# Reshaping a minibinder for a Sphingomonas DUF2141 protein

The target was a DUF2141 domain-containing protein from Sphingomonas.

Target sequence: MAGERDAAAPAAQGLMRRVGLLLAALLAVAAAPPPSGPEPGTDEGRCRPGDNSPTIEVSVEGLKDRTGVLRLELYSSDPKDFLAGDKDLLAAGKTFRRVVEAPLASGPVKLCLRAPAPGTYALALIHDRDNKRSFSIWHDGVGFAGNPPVTHGKPPPDKARITIGNGQTQTVIIMNYMRGLFTFGPVGGK

Starting minibinder sequence: MTLEELIEYVKEVAEEDDLTEEEKQEKAKEGLEKLENNDLKKKLKEDMKEFVEFRMQLKKRRR

A model of the two together, with the target as the first chain:
Amino acid sequence: MAGERDAAAPAAQGLMRRVGLLLAALLAVAAAPPPSGPEPGTDEGRCRPGDNSPTIEVSVEGLKDRTGVLRLELYSSDPKDFLAGDKDLLAAGKTFRRVVEAPLASGPVKLCLRAPAPGTYALALIHDRDNKRSFSIWHDGVGFAGNPPVTHGKPPPDKARITIGNGQTQTVIIMNYMRGLFTFGPVGGK
Amino acid sequence: MTLEELIEYVKEVAEEDDLTEEEKQEKAKEGLEKLENNDLKKKLKEDMKEFVEFRMQLKKRRR
């Protein structure tokens, strides 16, 4: 009665080693490396102590979670520039600045962006929840100065503007994520 | 497929970690084509078109 319980164990352990190697190989193939190096506009957008440039302090509300990074993006008030390509804008000598920062794990979330001069700008905020520098319409968040409705698409440029003077201008951006069918809105919201 | 079933289906598609953005979009489109209410299907096809266009605009920021 006692002699039959030991016969099968060695074969099962050998199979588990082979499965482990296959899983490791699959993981090694799974991802292309993320883009590296500084993102366009981040040197220009960085706030510095003692700098007299105008700045924008954004208080971020309505985050779905605190993973990944926030990307705060400044455009001119020209409607053709709103959400245009970052490298294209910079190559054309047009306004584009970016701040990239992981949200704090708890407490208030604030970002600071250095603007080139007093004036009127468009301001967008992206929550890149996996920090892959691409936008997932299914998972990532988006918000705009003035908190216009984002329901089905980008707001009109005049609804996403902020006017700044000298010194620091403070504003609140409420994040929007996909909800329902093919729409965006605030978390838990209306 | 009813509207309530389509909403739940799209939510499940969105949460699939091993689908690309393009695969999620195609699955959502396939589900929408199965909606029983033809008037609502027409409205939601217009909404989906705007949703896809918004995705493309946000993608183009990195150009």

All structures and binding outcomes described here were computed rather than measured.

## 1. Phe54Pro

Binding-wise, the Phe54Pro candidate was predicted to be severely impaired relative to the starting design. On the binder's third helix, Phe54 had nestled among the target's Ile137, Val142, Phe144, Val150, Gly153, Lys154 and Phe184. With proline, the binder could not be placed reliably. Proline both removes the large ring and disrupts helical hydrogen bonding, so either effect could have been responsible. The starting design remained the current lead.

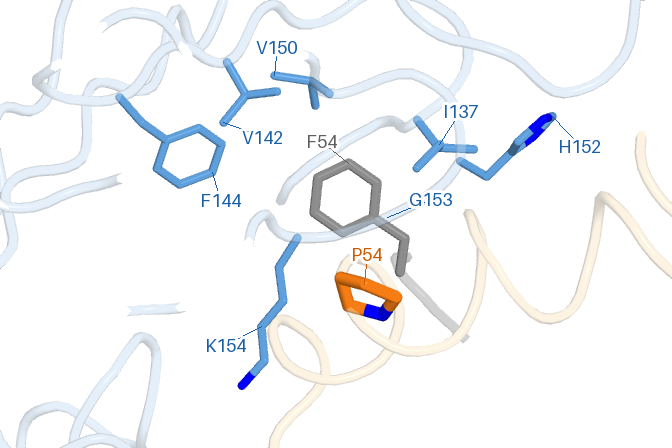
Phe54Pro overlaid on the earlier pose, with the old side chain in gray, the new one in orange, and target residues including Ile137, Val142 and Val150 in blue. Only one of the repeated predictions is pictured each time, with dashes for its possible hydrogen bonds; the description keeps to bonds found in a majority of the models.

## 2. Leu6Met and Asp47Lys

Against the current lead, Leu6Met with Asp47Lys lost heavily on predicted binding. The binder's Leu6, in the first helix, had rested against target Leu181, and its Asp47, in the third, against target His152. Both replacements only grazed the target, and contacts elsewhere with target Trp138, His139 and Phe182 disappeared despite gains at Thr183 and Leu83. Neither change was tested alone, so the blame could not be divided.

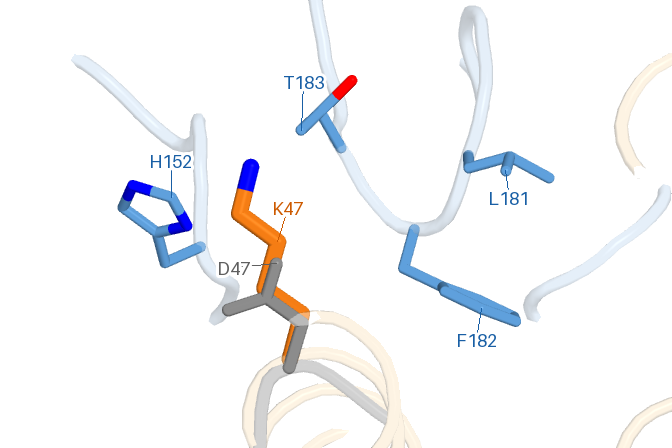
Asp47Lys near target His152, Leu181, Phe182 and Thr183, with the old binder overlaid on the new pose.

## 3. Leu32Gly and Arg61Lys

Leu32Gly with Arg61Lys brought a large decrease in computed binding. The binder's Leu32 had only brushed target Phe182, but glycine there could have loosened the second helix. Its Arg61, in the third helix, had formed a salt bridge with target Glu73, leaned on Leu83 and Ile126, and shared a backbone hydrogen bond with Asp86. No dependable complex emerged to show which change mattered more.

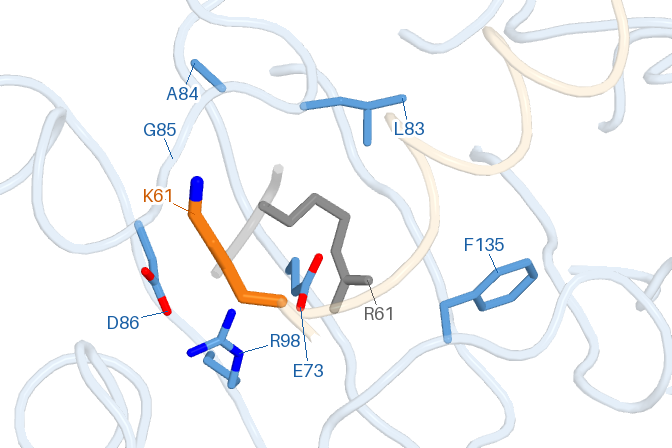
Arg61Lys overlaid on the earlier pose, near target Glu73, Leu83, Asp86 and Arg98.

## 4. Ile7Asp and Lys24Ile

With Ile7Asp and Lys24Ile, modelled binding came out far weaker than for the current lead. The binder's Ile7, in the first helix, had sat against target Leu181, while its Lys24, in the second, lay along target Trp138 and hydrogen-bonded to His139. The new binding arrangement was uncertain. Plausibly, aspartate put a charge against a greasy surface, while isoleucine gave up lysine's reach and hydrogen bonding.

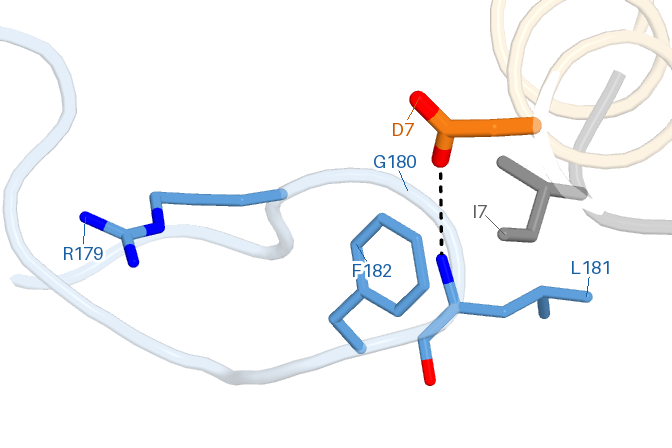
Ile7Asp beside target Arg179, Gly180, Leu181 and Phe182.

## 5. Glu33Met

Glu33Met was predicted to be roughly affinity-neutral. Neither glutamate nor methionine at this position in the binder's second helix made lasting contact with the target, which probably explained why removing a charge mattered so little. The change was not kept.

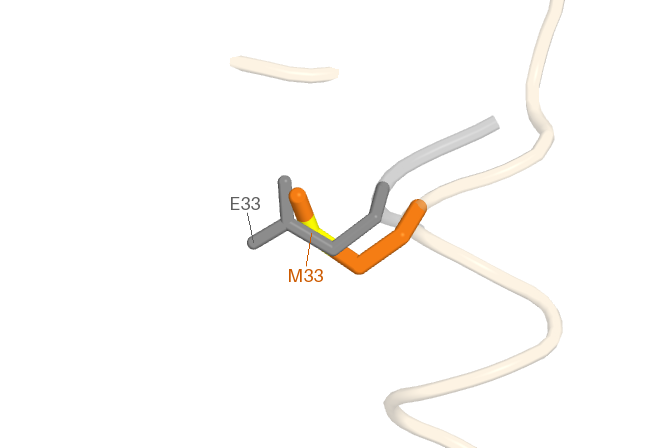
Glu33Met, with no target residue close enough to be drawn.

## 6. Gln57Tyr and Lys60Gln

For Gln57Tyr with Lys60Gln, both in the third helix, predicted binding was sharply down. Tyrosine kept glutamine's contact with target Lys154 and added a hydrogen bond, while binder position 60 lost its light touch on target Ala84 and Gly85. Elsewhere, the binder's Phe51 left target Phe184, and its Arg61 lost the backbone bond to target Asp86. Those losses may have outweighed the gains, which included a salt bridge from binder Arg62 to target Glu73.

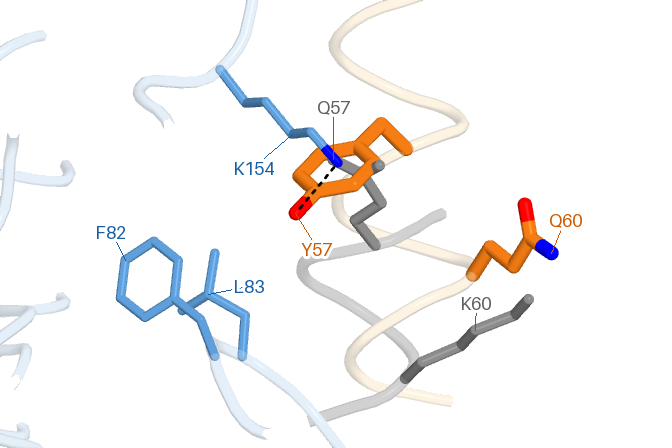
Gln57Tyr and Lys60Gln with target Phe82, Leu83 and Lys154.

## 7. Phe54Tyr and Arg62Tyr

In terms of predicted binding, the candidate with Phe54Tyr and Arg62Tyr was essentially unchanged. The binder's Tyr54 occupied much the same hydrophobic patch as phenylalanine, though without touching target Ile137 or Phe144.

At the end of the third helix, Arg62 had formed a salt bridge with target Glu39 while sitting near the target's positively charged Arg71, Arg98 and Arg133. Tyrosine instead lay against Arg71 and Arg133, with a backbone hydrogen bond to target Lys87. Losing attraction and repulsion together may have evened out. The current lead stayed.

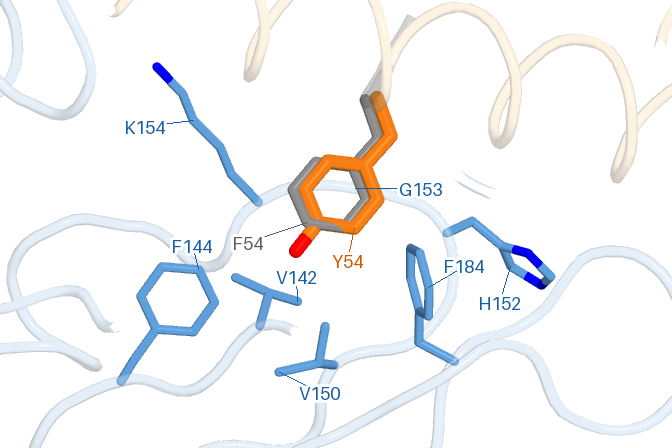
Phe54Tyr among target residues including Val142, Val150, Lys154 and Phe184.

## 8. Arg61Lys

On its own, Arg61Lys was predicted to lose to the current lead by a wide margin. Lysine kept the positive charge but abandoned target Glu73, Leu83, Ile126 and Asp86, settling by Ala84 and Gly85. The neighboring bridge from binder Arg62 to target Glu39 also vanished. Charge alone seemed insufficient here, probably because the site suited arginine's longer reach and flat, hydrogen-bonding tip. This change could also have accounted for candidate 3's poor showing.

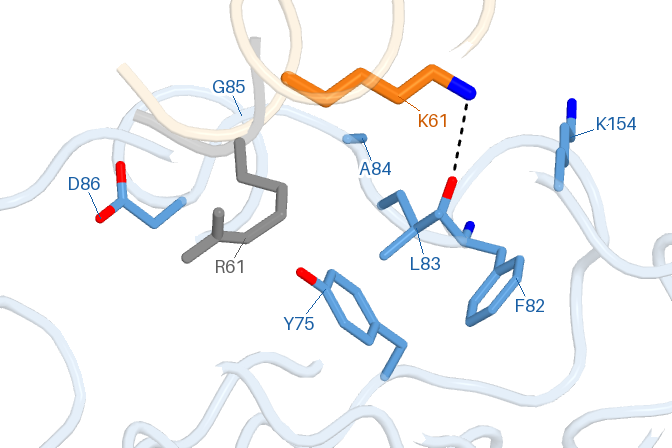
Arg61Lys near target Leu83, Ala84, Gly85 and Asp86.

## 9. Ala28Asp

Ala28Asp was computed to be strongly affinity-reducing. The small Ala28, in the binder's second helix, had tucked against target Phe182, whereas aspartate found no stable partner. The binder also lost Phe54's contact with target Ile137 and Ala14's hydrogen bond to target His139, although new backbone bonds formed elsewhere. Stripping water from a carboxylate is costly, which likely made aspartate a poor neighbor for an aromatic ring.

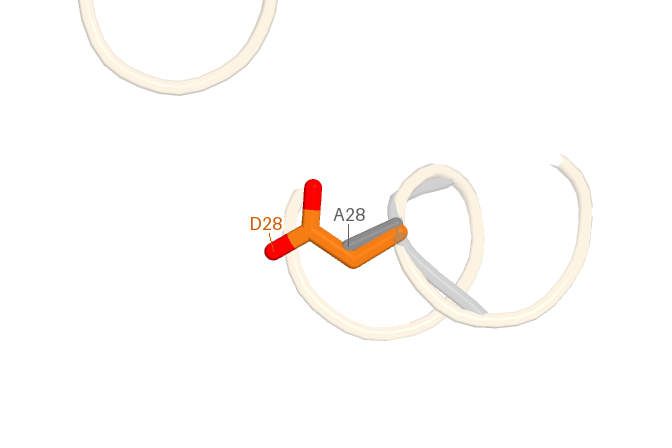
Ala28Asp, with the old binder overlaid on the new pose and no target residue near enough to be drawn.

## 10. Phe54Tyr and Arg62Glu

The call for Phe54Tyr with Arg62Glu was that expected binding fell steeply. No trustworthy arrangement replaced the old contacts of binder Phe54 with the hydrophobic patch and binder Arg62 with target Glu39. Candidate 7 had carried the same Tyr54 and tied, so the difference pointed to Glu62. Repulsion from target Glu39 was a possible cause, though the target's nearby arginines might have been expected to welcome an acid.

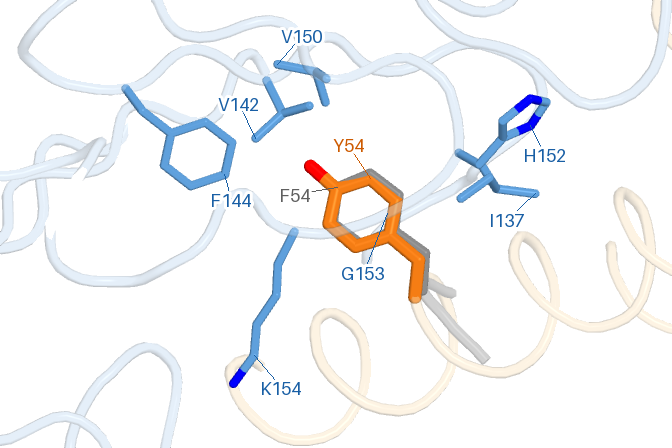
Phe54Tyr overlaid on the earlier pose, near target Ile137, Val142, Phe144 and Val150.

## 11. Met48Phe and Arg61Gln

Binding-wise, the candidate with Met48Phe and Arg61Gln was modelled as impaired. In the binder's third helix, Phe48 met target Phe182 as methionine had. Its Gln61 hydrogen-bonded to target Glu73 and Tyr75 but, being neutral, could not replace arginine's salt bridge. The bridge from binder Arg62 to target Glu39 went too. The resemblance to candidate 8 made position 61 the likelier cause.

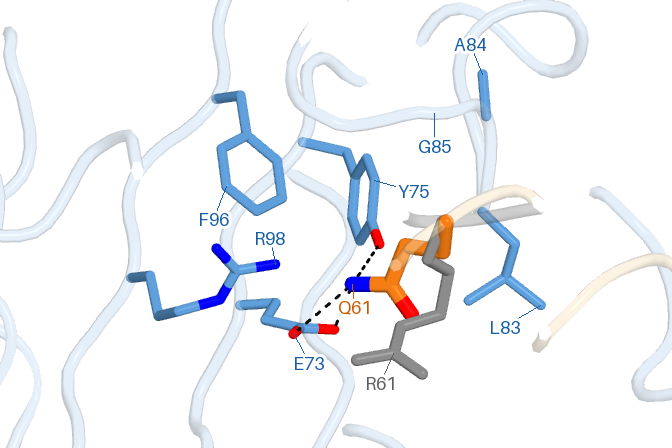
Arg61Gln with target residues including Glu73, Tyr75, Leu83 and Arg98.

## 12. Gln25Leu and Arg55Lys

Against the current lead, still the starting design, Gln25Leu with Arg55Lys lost on predicted binding. In the binder's second helix, Leu25 pressed against target Trp138, which glutamine had only skimmed. In the third, Lys55 retained arginine's contact with target Ile137. The binder's Arg63 lost a backbone hydrogen bond to target Asp86, while its Arg62 gained a bridge to target Glu73. These mixed shifts did not clearly explain the result.

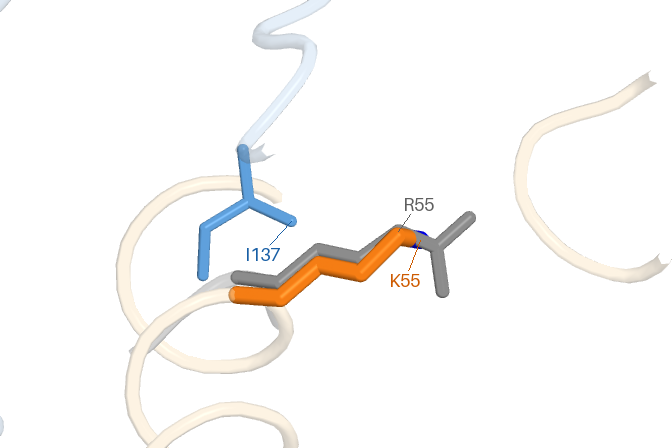
Arg55Lys beside target Ile137.

## 13. Lys59Asn

Lys59Asn produced an increase in computed binding. Lysine at this third-helix position had made no persistent target contact. The shorter asparagine fitted against target Ser134 and Phe135 and hydrogen-bonded to the Phe135 backbone, while binder Phe51 picked up target Thr183. A compact amide pairs well with exposed backbone, which probably explained the gain. This candidate became the current lead.

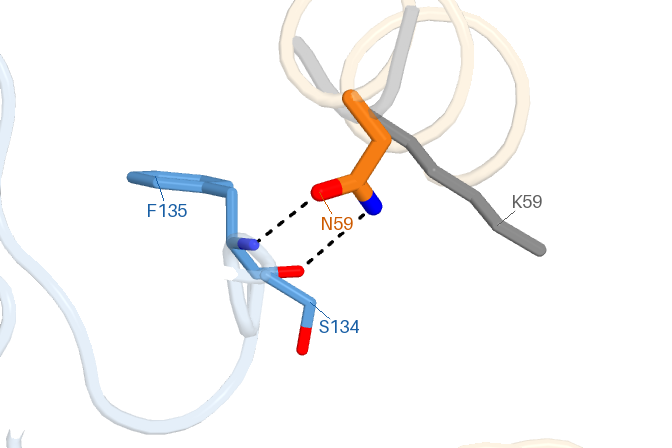
Lys59Asn beside target Ser134 and Phe135.

## 14. Glu21Leu

With Glu21Leu added, predicted binding came out much weaker than for the current lead. The binder's Glu21, in the second helix, had hydrogen-bonded to target Ser136 and Trp138. Leucine's side chain can make neither bond, and the binder no longer found a convincing position, suggesting that this polar anchor had helped to align it. The current lead kept only Lys59Asn.

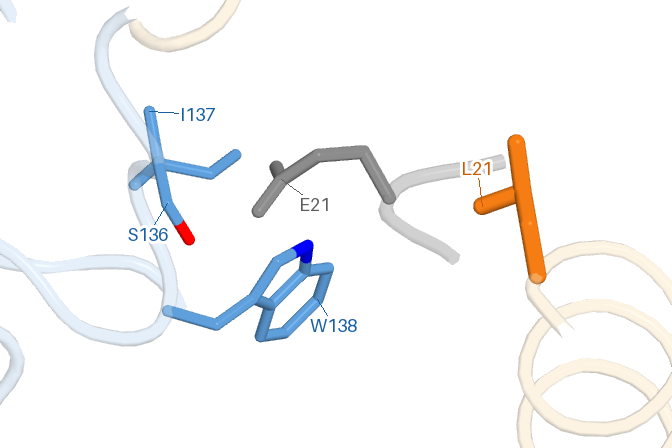
Glu21Leu overlaid on the earlier pose, near target Ser136, Ile137 and Trp138.

## 15. Gln25Leu and Met48Phe

Together, Gln25Leu and Met48Phe were predicted to be affinity-enhancing. The binder's Leu25 turned a glancing contact with target Trp138 into a snug one, and its Phe48 took methionine's place against target Phe182. Binder Asp47 gained a hydrogen bond to target His152, although the recently acquired contacts with target Ser134 and Thr183 lapsed.

Better hydrophobic coverage of the target's aromatic rings was a plausible reason, but neither change was isolated. Both had appeared in losing candidates, hinting that their partners then, Arg61Gln and Arg55Lys, were the liabilities. Leu25 and Phe48 were carried forward.

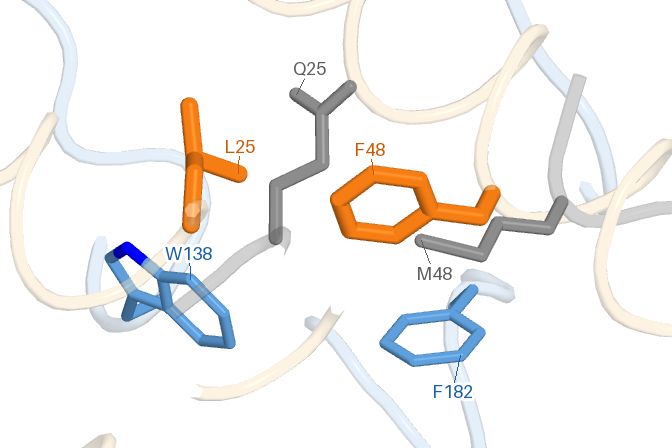
Met48Phe and Gln25Leu with target Trp138 and Phe182.

## The resulting design

The best design overall combined Gln25Leu, Met48Phe and Lys59Asn. Its predicted binding was far better than that of the starting design, and its interface was modelled with confidence.

Final sequence: MTLEELIEYVKEVAEEDDLTEEEKLEKAKEGLEKLENNDLKKKLKEDFKEFVEFRMQLNKRRR

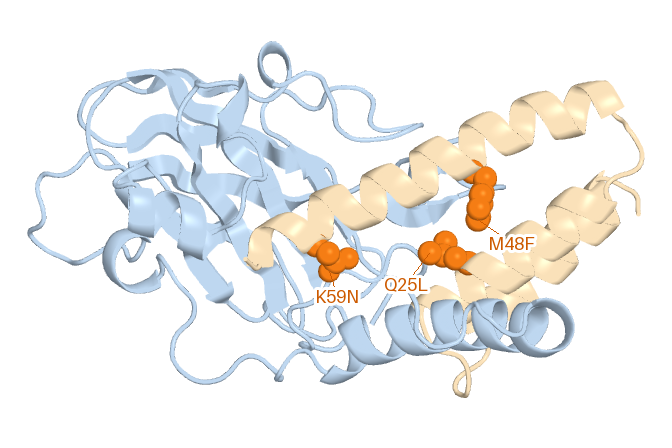
The whole final complex, with the target in pale blue, the binder in pale orange, and side chains that differ from the start as orange spheres.

## What this target wants from a binder

The predictions favored an aromatic center, with binder Phe51 and Phe54 against the hydrophobic surface around target Ile137 and Phe184. Tyrosine at 54 was tolerated alongside Tyr62. Around this center, they favored nonpolar binder residues: Leu6, Ile7, Val10 and Leu44 at target Leu181, Ala28 and Phe48 at target Phe182, and Leu25 at target Trp138.

The preferred polar contacts were specific: binder Glu21 with target Ser136 and Trp138, binder Asp47 with target His152, binder Asn59 with the backbone of target Phe135, and binder Arg61 with target Glu73.

On the binder, the predictions argued against proline at 54, an acid at 28 or 62, leucine at 21, and even the conservative swap to lysine at 61. Aspartate at 7, isoleucine at 24, lysine at 47 or 55, and tyrosine at 57 also looked risky, though each was seen only alongside another change.